# An antibody Fv against a Dactylosporangium antitoxin domain

The target is the antitoxin Xre/MbcA/ParS-like toxin-binding domain-containing protein from Dactylosporangium.

Target sequence: MTVGVLSTSGIDRCVALLGEELTAYIAGAASVGEFHRWRTDRVRWSQFAVRIQGAVEVADTFARANRLGAAAGWLREVGAAGVAGRSPARLLREATGDTFKRVLDSAERFTRR

Starting heavy (HC) and light (LC) chains, each numbered sequentially: VH: QVQLVQSGAEVKKPGSSVKVSCKASGGTFSESRYSWVRQAPGQGLEWMGWIFPFDGFTNYAQKFQGRVIITADESSNTAYMELNSLKSEDTAVYYCAKTPSPEEAGPDYSGMSALVIWGQGTMVTVSS VL: DIVLTQTPLSLPVSLGDQASISCRSSQSVDEFFEFNYLHWYLQKPGQSPKLLIYKISNRASGVPDRFSGSGSGTDFTLKISRVEAEDLGVYFCSQKSPSGRYTFGAGTKLELK

A model of the two together, with the target as the first chain:
Amino acid sequence: MTVGVLSTSGIDRCVALLGEELTAYIAGAASVGEFHRWRTDRVRWSQFAVRIQGAVEVADTFARANRLGAAAGWLREVGAAGVAGRSPARLLREATGDTFKRVLDSAERFTRR
Amino acid sequence: QVQLVQSGAEVKKPGSSVKVSCKASGGTFSESRYSWVRQAPGQGLEWMGWIFPFDGFTNYAQKFQGRVIITADESSNTAYMELNSLKSEDTAVYYCAKTPSPEEAGPDYSGMSALVIWGQGTMVTVSS
Amino acid sequence: DIVLTQTPLSLPVSLGDQASISCRSSQSVDEFFEFNYLHWYLQKPGQSPKLLIYKISNRASGVPDRFSGSGSGTDFTLKISRVEAEDLGVYFCSQKSPSGRYTFGAGTKLELK
Repeated sequence: MTVGVLSTSGIDRCVALLGEELTAYIAGAASVGEFHRWRTDRVRWSQFAVRIQGAVEVADTFARANRLGAAAGWLREVGAAGVAGRSPARLLREATGDTFKRVLDSAERFTRR
Repeated sequence: QVQLVQSGAEVKKPGSSVKVSCKASGGTFSESRYSWVRQAPGQGLEWMGWIFPFDGFTNYAQKFQGRVIITADESSNTAYMELNSLKSEDTAVYYCAKTPSPEEAGPDYSGMSALVIWGQGTMVTVSS
Repeated sequence: DIVLTQTPLSLPVSLGDQASISCRSSQSVDEFFEFNYLHWYLQKPGQSPKLLIYKISNRASGVPDRFSGSGSGTDFTLKISRVEAEDLGVYFCSQKSPSGRYTFGAGTKLELK
């Protein structure tokens, strides 16, 4: 089964919304170059698809609030999702437990103020 | 545009406390981090901690953990730094400084951790 | 915590000289995303510090092109191609750790011979 929510256009959309560096980081790559190599190998997409989808959901939350210009900055802010020593982007990259829900709930609280 | 205006100079005795204010004019107060940085006479810069006023989250330098309390009041756009159990070596100029808000950081995020605006400084003198 | 070591601590110059200031980090830092941004500040006599260079090599608004920053890993350099009188003061490098804590170098005083 294809990763039904991740396509070439889905990755390109995340890059357009958040930039290459942030997209590569959230995906779990060690560099933008490594992520570019991963993109050429569709077998690898399952290992980062949910992270990219989570990043796009955060960006969409900011877009719905008419604050898309803040999304990339917010994702970089250590402690913005209420976890010491962790940015929301790092929480998405770690992809453990309920981190996606925490990040999305925090994004909704931040954008609705 | 954005200015940080700090409270005036203070003279304190050892063992007492001081609370310095930093009022932001312009910008979005709650969505930036506000750091406190001190400079003893003739010395370098020493970071003390920051606050994110949106949710009150703080991060303190280990040296000051337990003695410093950083707070923020969104209604007055003012950050505060309180330093307890003062000693003569706490004599310094205390600066507040802010990072950009997420919108202000620009599309490449490169300025996110930079202290882009500084207050004028507050001299605190601790003497017996 | 990260320790930043600046050299030299005092740099006597004549106007028009080229100046070079070194900053070495105690921690080999991940240059990828948020963990390793090295910044430079200038504190002119009697003034608050001001941002000069952010993220190693980017000049802050209004900073002349005679200032340039470079480096990677643990070694960073600030260069001034032709020192002018308004460049005199103390230069500090600074870095934020992954946990969100800041460190400053001890400063380099640029002063007339």

All structures and binding outcomes here are model predictions, and experiments might show something different.

## CDR-H2 and CDR-L1

The first step swaps D to N at HC position 55 and E to D at LC position 34. HC D55 only grazes target G79, and LC E34 has no steady contact. What is the expected affinity change?

An increase, so this design becomes the parent on which further swaps are made. HC N55 hydrogen-bonds to the backbone of target G79, while LC D34 hydrogen-bonds to target Y25 and forms a salt bridge with R90. An amide can donate a hydrogen bond where a carboxylate cannot, but either swap could be responsible.

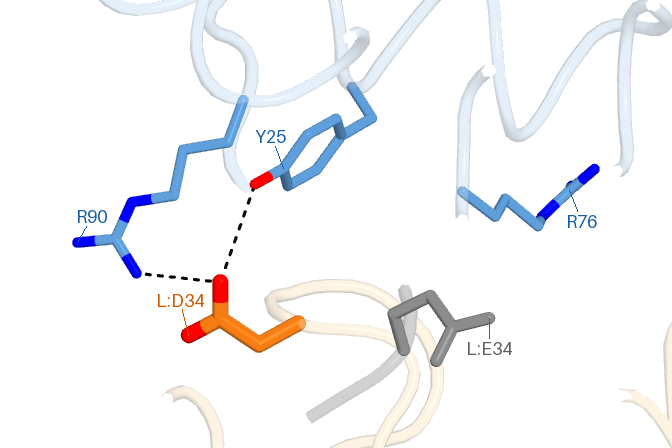
E to D at LC position 34 near target Y25, R76 and R90, with the old side chain gray, the new one orange and the target blue. Each close-up shows one of several predicted models, with close polar atoms joined by dashes; some don't hold up in repeat predictions, and the text doesn't count them.

Next come N to H at HC position 55, which bonds to target G79, and F to N at LC position 35, which rests against target Y25, R76 and A89. Is this variant predicted to outperform the parent?

No, it underperforms badly, and the parent stays. HC H55 bonds to the backbone of target A80 and G82 instead, but LC N35 makes no lasting contact and LC D34 loses its partners. Removing a hydrophobic side chain beside target Y25 may be the larger cost.

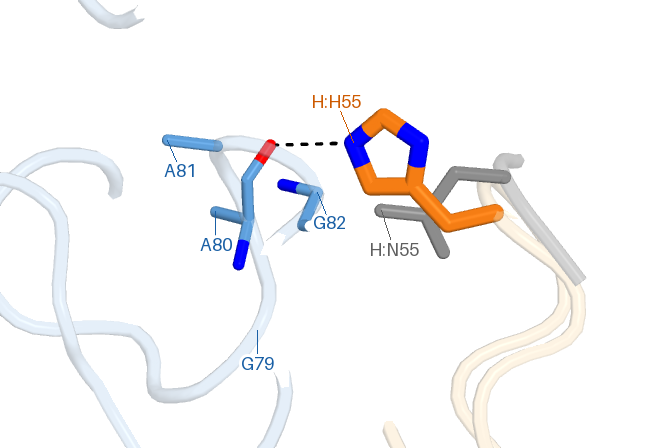
N to H at HC position 55, with target G79, A80, A81 and G82.

HC F54 lies against target R109 and F110. Gain, loss or no change in predicted binding from F to L at this position?

Loss, so the swap is dropped. HC L54 touches target F110 and R113, and LC D34 again lets go. A flat ring probably fits this aromatic and arginine surface better than a branched side chain.

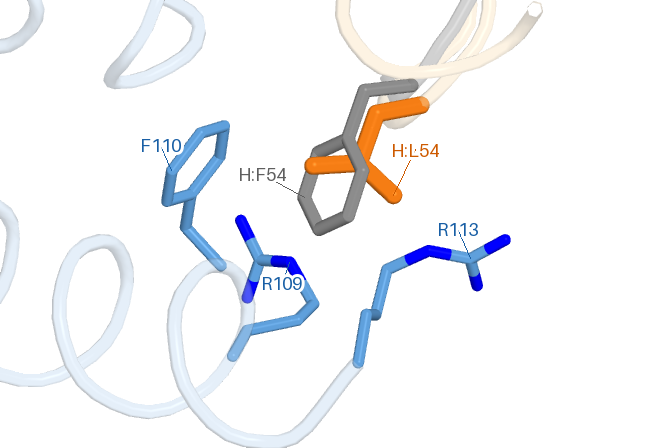
F to L at HC position 54, with target R109, F110 and R113.

## CDR-H3 and its neighbours

This step swaps P to S at HC position 102 and E to R at HC position 103. The proline nestles against target A70, G73, W74 and F110, and the glutamate pairs with R67 and touches A70. Could you say whether the binder is predicted to attach better afterwards?

No, it attaches far less well, and the parent stands. HC S102 hydrogen-bonds to target R67, but the proline's packing is gone and HC R103 puts a positive charge beside that same arginine. Both changes probably hurt.

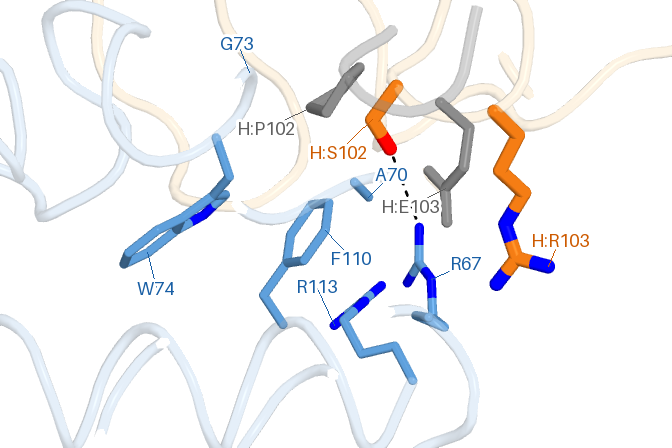
P to S at HC position 102 and E to R at 103, with target R67, A70, G73, W74 and F110.

HC F52 touches target A80, and HC F57 covers target G82, V83 and A84. What affinity change is expected from F to Y at both positions?

None to speak of, and neither swap is kept. HC Y52 still meets target A80, while HC Y57 touches G79 and A84 and bonds to the backbone of G85. The extra hydrogen bond may merely replace one with water.

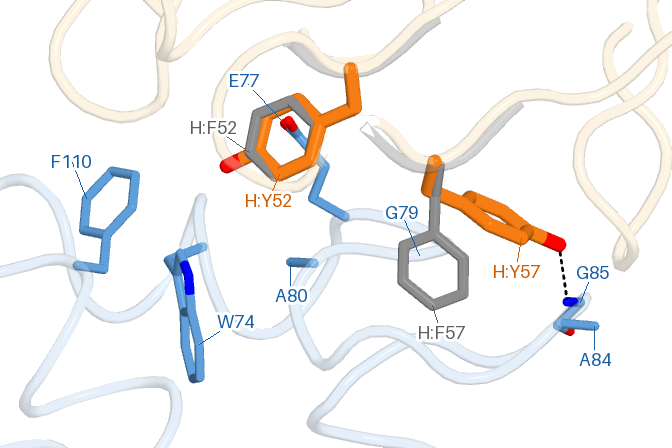
F to Y at HC positions 52 and 57, with target G79, A80, A84 and G85.

HC M112 sits against target G73, R76 and E77. Does M to L at this position outperform the parent in modelled binding?

No, they perform alike, so methionine stays. Leucine reaches the same residues, suggesting that either medium-sized hydrophobic side chain serves. LC D34 loses its bonds here too, without evident cost.

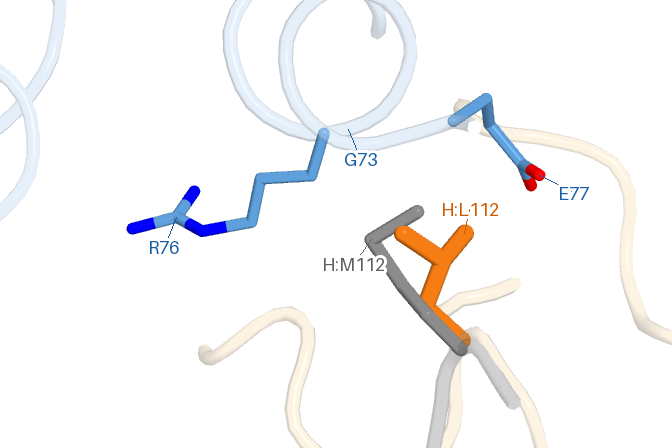
M to L at HC position 112, with target G73, R76 and E77.

Now E to L at HC position 103, the partner of target R67, comes with F to V at LC position 35, beside target Y25, R76 and A89. Is the prediction gain, loss or no change?

Loss, and both are discarded. HC L103 touches target G69 and A70 but cannot form the salt bridge, while LC V35 only brushes R76. Lost charge pairing and thinner packing could each contribute.

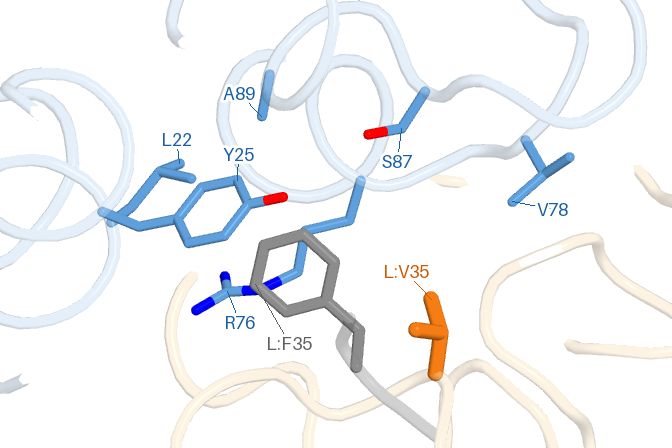
F to V at LC position 35, with target Y25, R76 and A89.

The next swaps are F to H at HC position 57, over target G82, V83 and A84, and P to S at HC position 100, which skims target E77. Would the binder be expected to attach better?

No, about as before, so the parent is unchanged. HC H57 lies on target G79, V83 and A84 and bonds to the A84 backbone, while HC S100 has no stable contact. Neither original side chain seems essential.

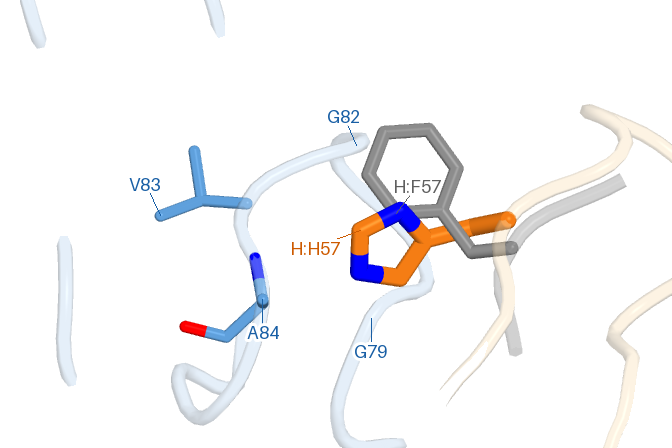
F to H at HC position 57, with target G79, G82, V83 and A84.

HC N55 bonds to target G79, and HC Y109 leans on target A72, G73 and R76. What is the expected affinity change from N to S at position 55 with Y to L at position 109?

A large decrease, and the pair is dropped. HC S55 hardly reaches target G79, HC L109 keeps A72 and R76, and HC W50 comes off target V78. The missing backbone hydrogen bond is a plausible cause, though the leucine may share the blame.

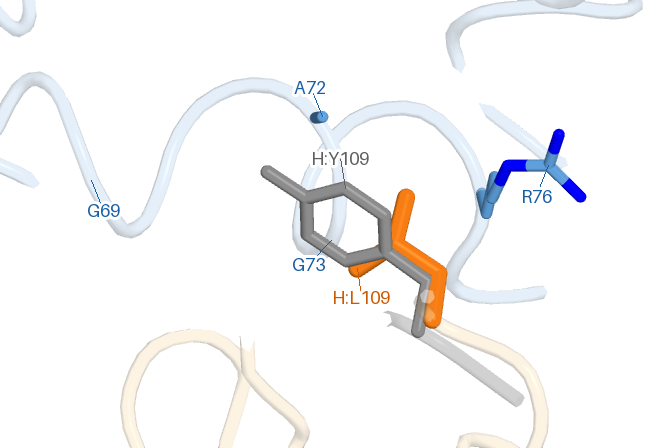
Y to L at HC position 109, with target G69, A72, G73 and R76.

Another step swaps Y to G at HC position 109, against target A72, G73 and R76, and F to I at LC position 35, against target Y25, R76 and A89. Is it predicted to outperform the parent?

Yes, it outperforms and becomes the new parent. HC G109 scarcely touches the target, while LC I35 packs against target Y25 and R76 and bonds to R76 through its own backbone. HC F52 gains target E77, HC F54 and HC E74 engage R113, and LC D34 loses R90. Glycine may let the loop settle more comfortably, but the swaps cannot be credited separately.

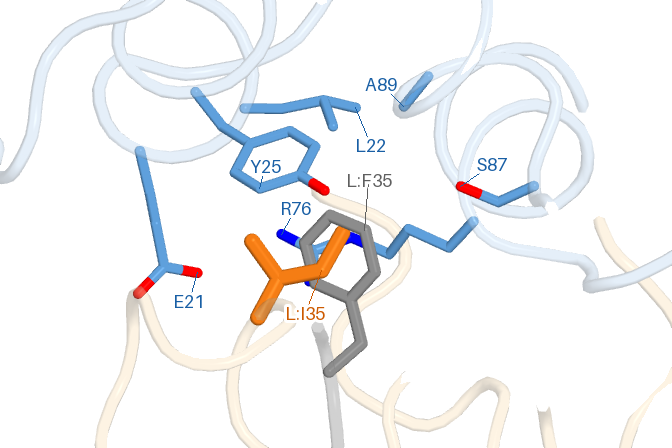
F to I at LC position 35, with target Y25, R76 and A89.

## Around target F110, Y25 and the G79 loop

HC F54 now touches target F110 and R113, and LC I35 meets target Y25 and R76. Predicted gain, loss or no change from F to G at HC position 54 with I to R at LC position 35?

A heavy loss, so the parent remains. HC G54 barely reaches target R113, and LC R35 finds no steady partner. Removing the ring probably hurts, as it did with leucine, and arginine may be unwelcome near target R76.

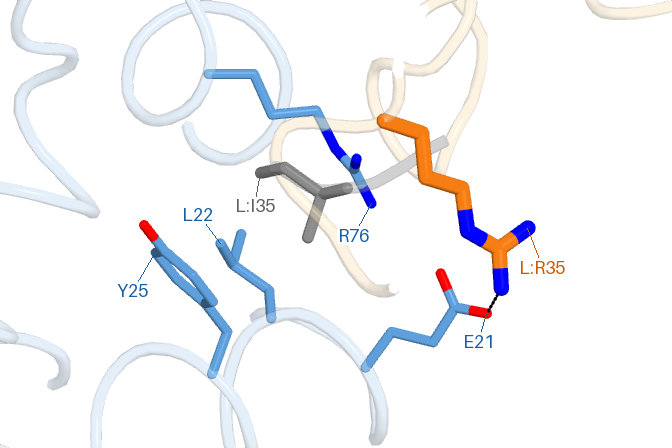
I to R at LC position 35, with target E21, L22, Y25 and R76.

Consider E to D at HC position 31, which pairs with target R67 and touches F110, along with F to I at HC position 52, against target E77 and A80. Does the modelled binder attach better?

No, about as before, and neither is retained. HC D31 keeps its contacts and adds a salt bridge to target R113, while HC I52 touches E77 and G79. Preserving the acid and the hydrophobic contact seems sufficient.

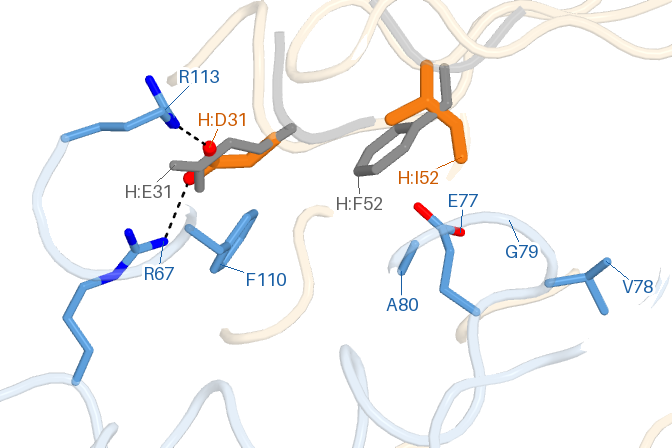
E to D at HC position 31 and F to I at 52, with target R67, E77, G79, A80, F110 and R113.

HC F57 still covers target G82, V83 and A84. What is the expected affinity change from F to V at this position alone?

An increase, and this variant takes over as parent. HC V57 touches target G82 and A84, HC N55 adds a backbone bond to A80, and HC F54 reaches R109. Tyrosine and histidine brought no gain in their steps, so a smaller side chain may let CDR-H2 sit closer to this glycine- and alanine-rich loop.

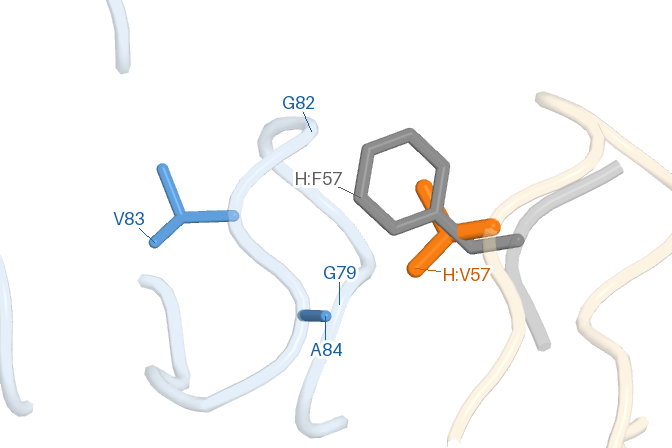
F to V at HC position 57, with target G79, G82, V83 and A84.

## CDR-H3 and the surrounding loops

HC L115 has no persistent contact with the target. Is L to F at this position predicted to outperform the parent?

No, they perform alike, and leucine stays. The phenylalanine also lies out of reach, which probably explains the indifference. HC D108 no longer sits close to the like charge of target E21, with no clear benefit.

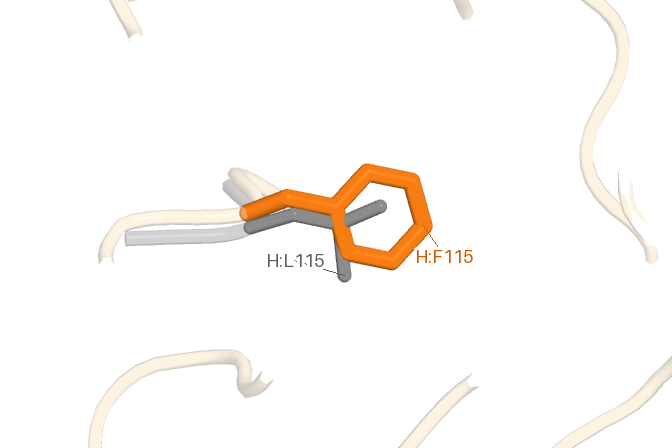
L to F at HC position 115, with no target residue near enough to draw.

In this parent, HC M112 touches target G73 and E77, while LC I35 no longer holds a steady contact. Gain, loss or no change in computed binding from M to L at HC position 112 with I to F at LC position 35?

No change, so the parent is kept. HC L112 meets target R76 and E77, and LC F35 spreads over L22, Y25, R76 and A89. The broader contact brings no predicted reward, so packing alone does not explain the results at LC position 35.

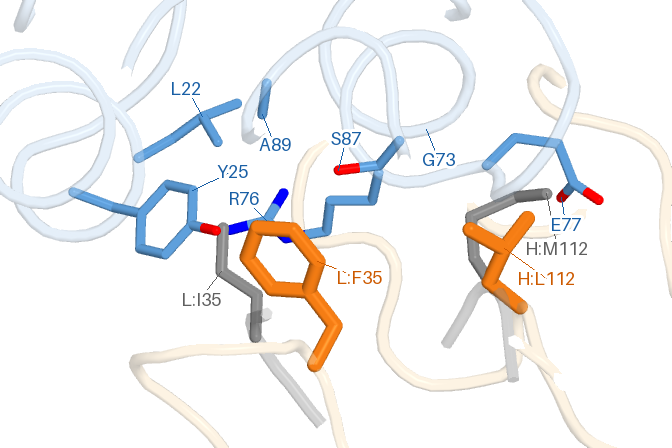
I to F at LC position 35 and M to L at HC position 112, with target L22, Y25, G73, R76, E77 and A89.

M to L at HC position 112, against target G73 and E77, is also tried with S to D at LC position 99, which lightly brushes target V78, A84 and G85. Can you say whether predicted attachment improves?

No, it is about as before, and both are set aside. HC L112 again meets target R76 and E77. LC D99 rests on target G85 but forms no salt bridge, so its charge probably has little to offer.

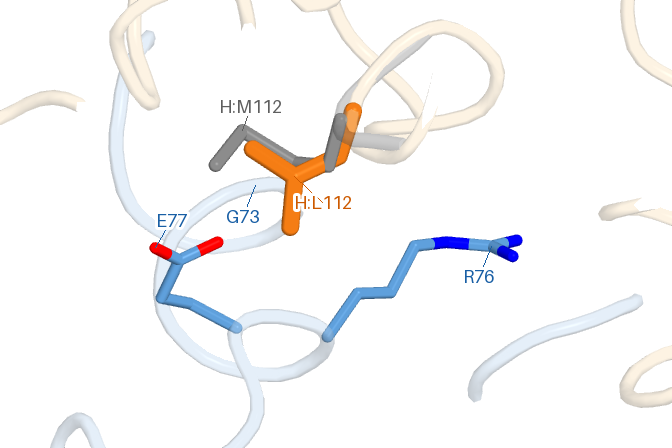
M to L at HC position 112, with target G73, R76 and E77.

HC F54 lies on target R109, F110 and R113, and HC P107 just grazes target A72. What affinity change is expected from F to L at position 54 with P to A at position 107?

A decrease, and the parent stays. HC L54 keeps target F110 and R113 but loses R109, while HC A107 remains marginal. The leucine is the likelier cause, since it also lowered predicted binding on its own.

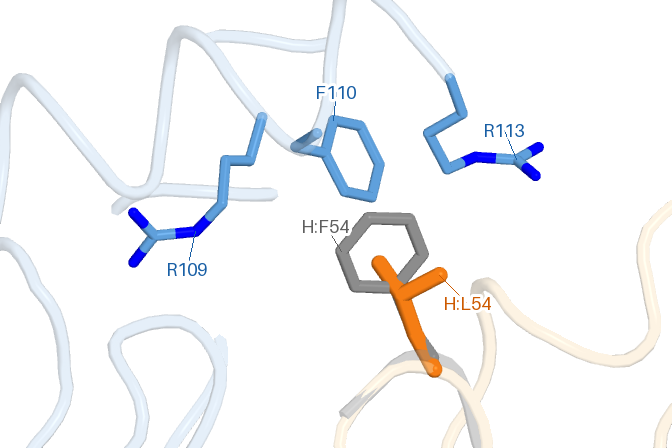
F to L at HC position 54, with target R109, F110 and R113.

## What this target wants

The best design carries HC N55, V57 and G109 with LC D34 and I35. It is predicted to bind far better than the start, with a confidently modelled interface.

Final sequences: VH: QVQLVQSGAEVKKPGSSVKVSCKASGGTFSESRYSWVRQAPGQGLEWMGWIFPFNGVTNYAQKFQGRVIITADESSNTAYMELNSLKSEDTAVYYCAKTPSPEEAGPDGSGMSALVIWGQGTMVTVSS VL: DIVLTQTPLSLPVSLGDQASISCRSSQSVDEFFDINYLHWYLQKPGQSPKLLIYKISNRASGVPDRFSGSGSGTDFTLKISRVEAEDLGVYFCSQKSPSGRYTFGAGTKLELK

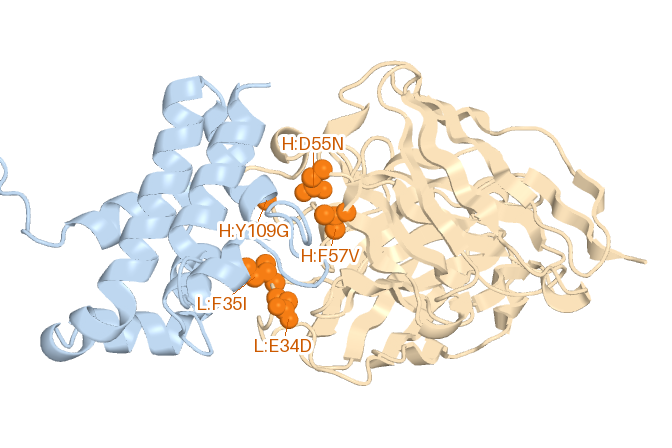
The whole final complex, with the target pale blue, the binder pale orange and side chains that differ from the start as orange spheres.

The predictions favor acids facing the target's arginines: HC positions 31 and 103 at R67, and HC E74 at R113. They favor phenylalanine at HC position 54 against target R109, F110 and R113. Along the target's G79 loop, they favor asparagine at HC position 55 for backbone hydrogen bonds and a compact valine at 57.

Over the helix bearing target G73, the favored design has proline at HC position 102, methionine or leucine at 112, and glycine at 109. HC R33 pairs with target E77 and LC F32 covers the patch around target Y25, though neither was varied. Beside that patch, LC D34 bonds to Y25, and isoleucine or phenylalanine suits LC position 35.

The predictions argue against shrinking HC F54. On the weaker evidence of paired swaps, they also disfavor removing or reversing the charge at HC position 103, replacing HC P102 or HC N55, and putting a small, polar or positive side chain at LC position 35.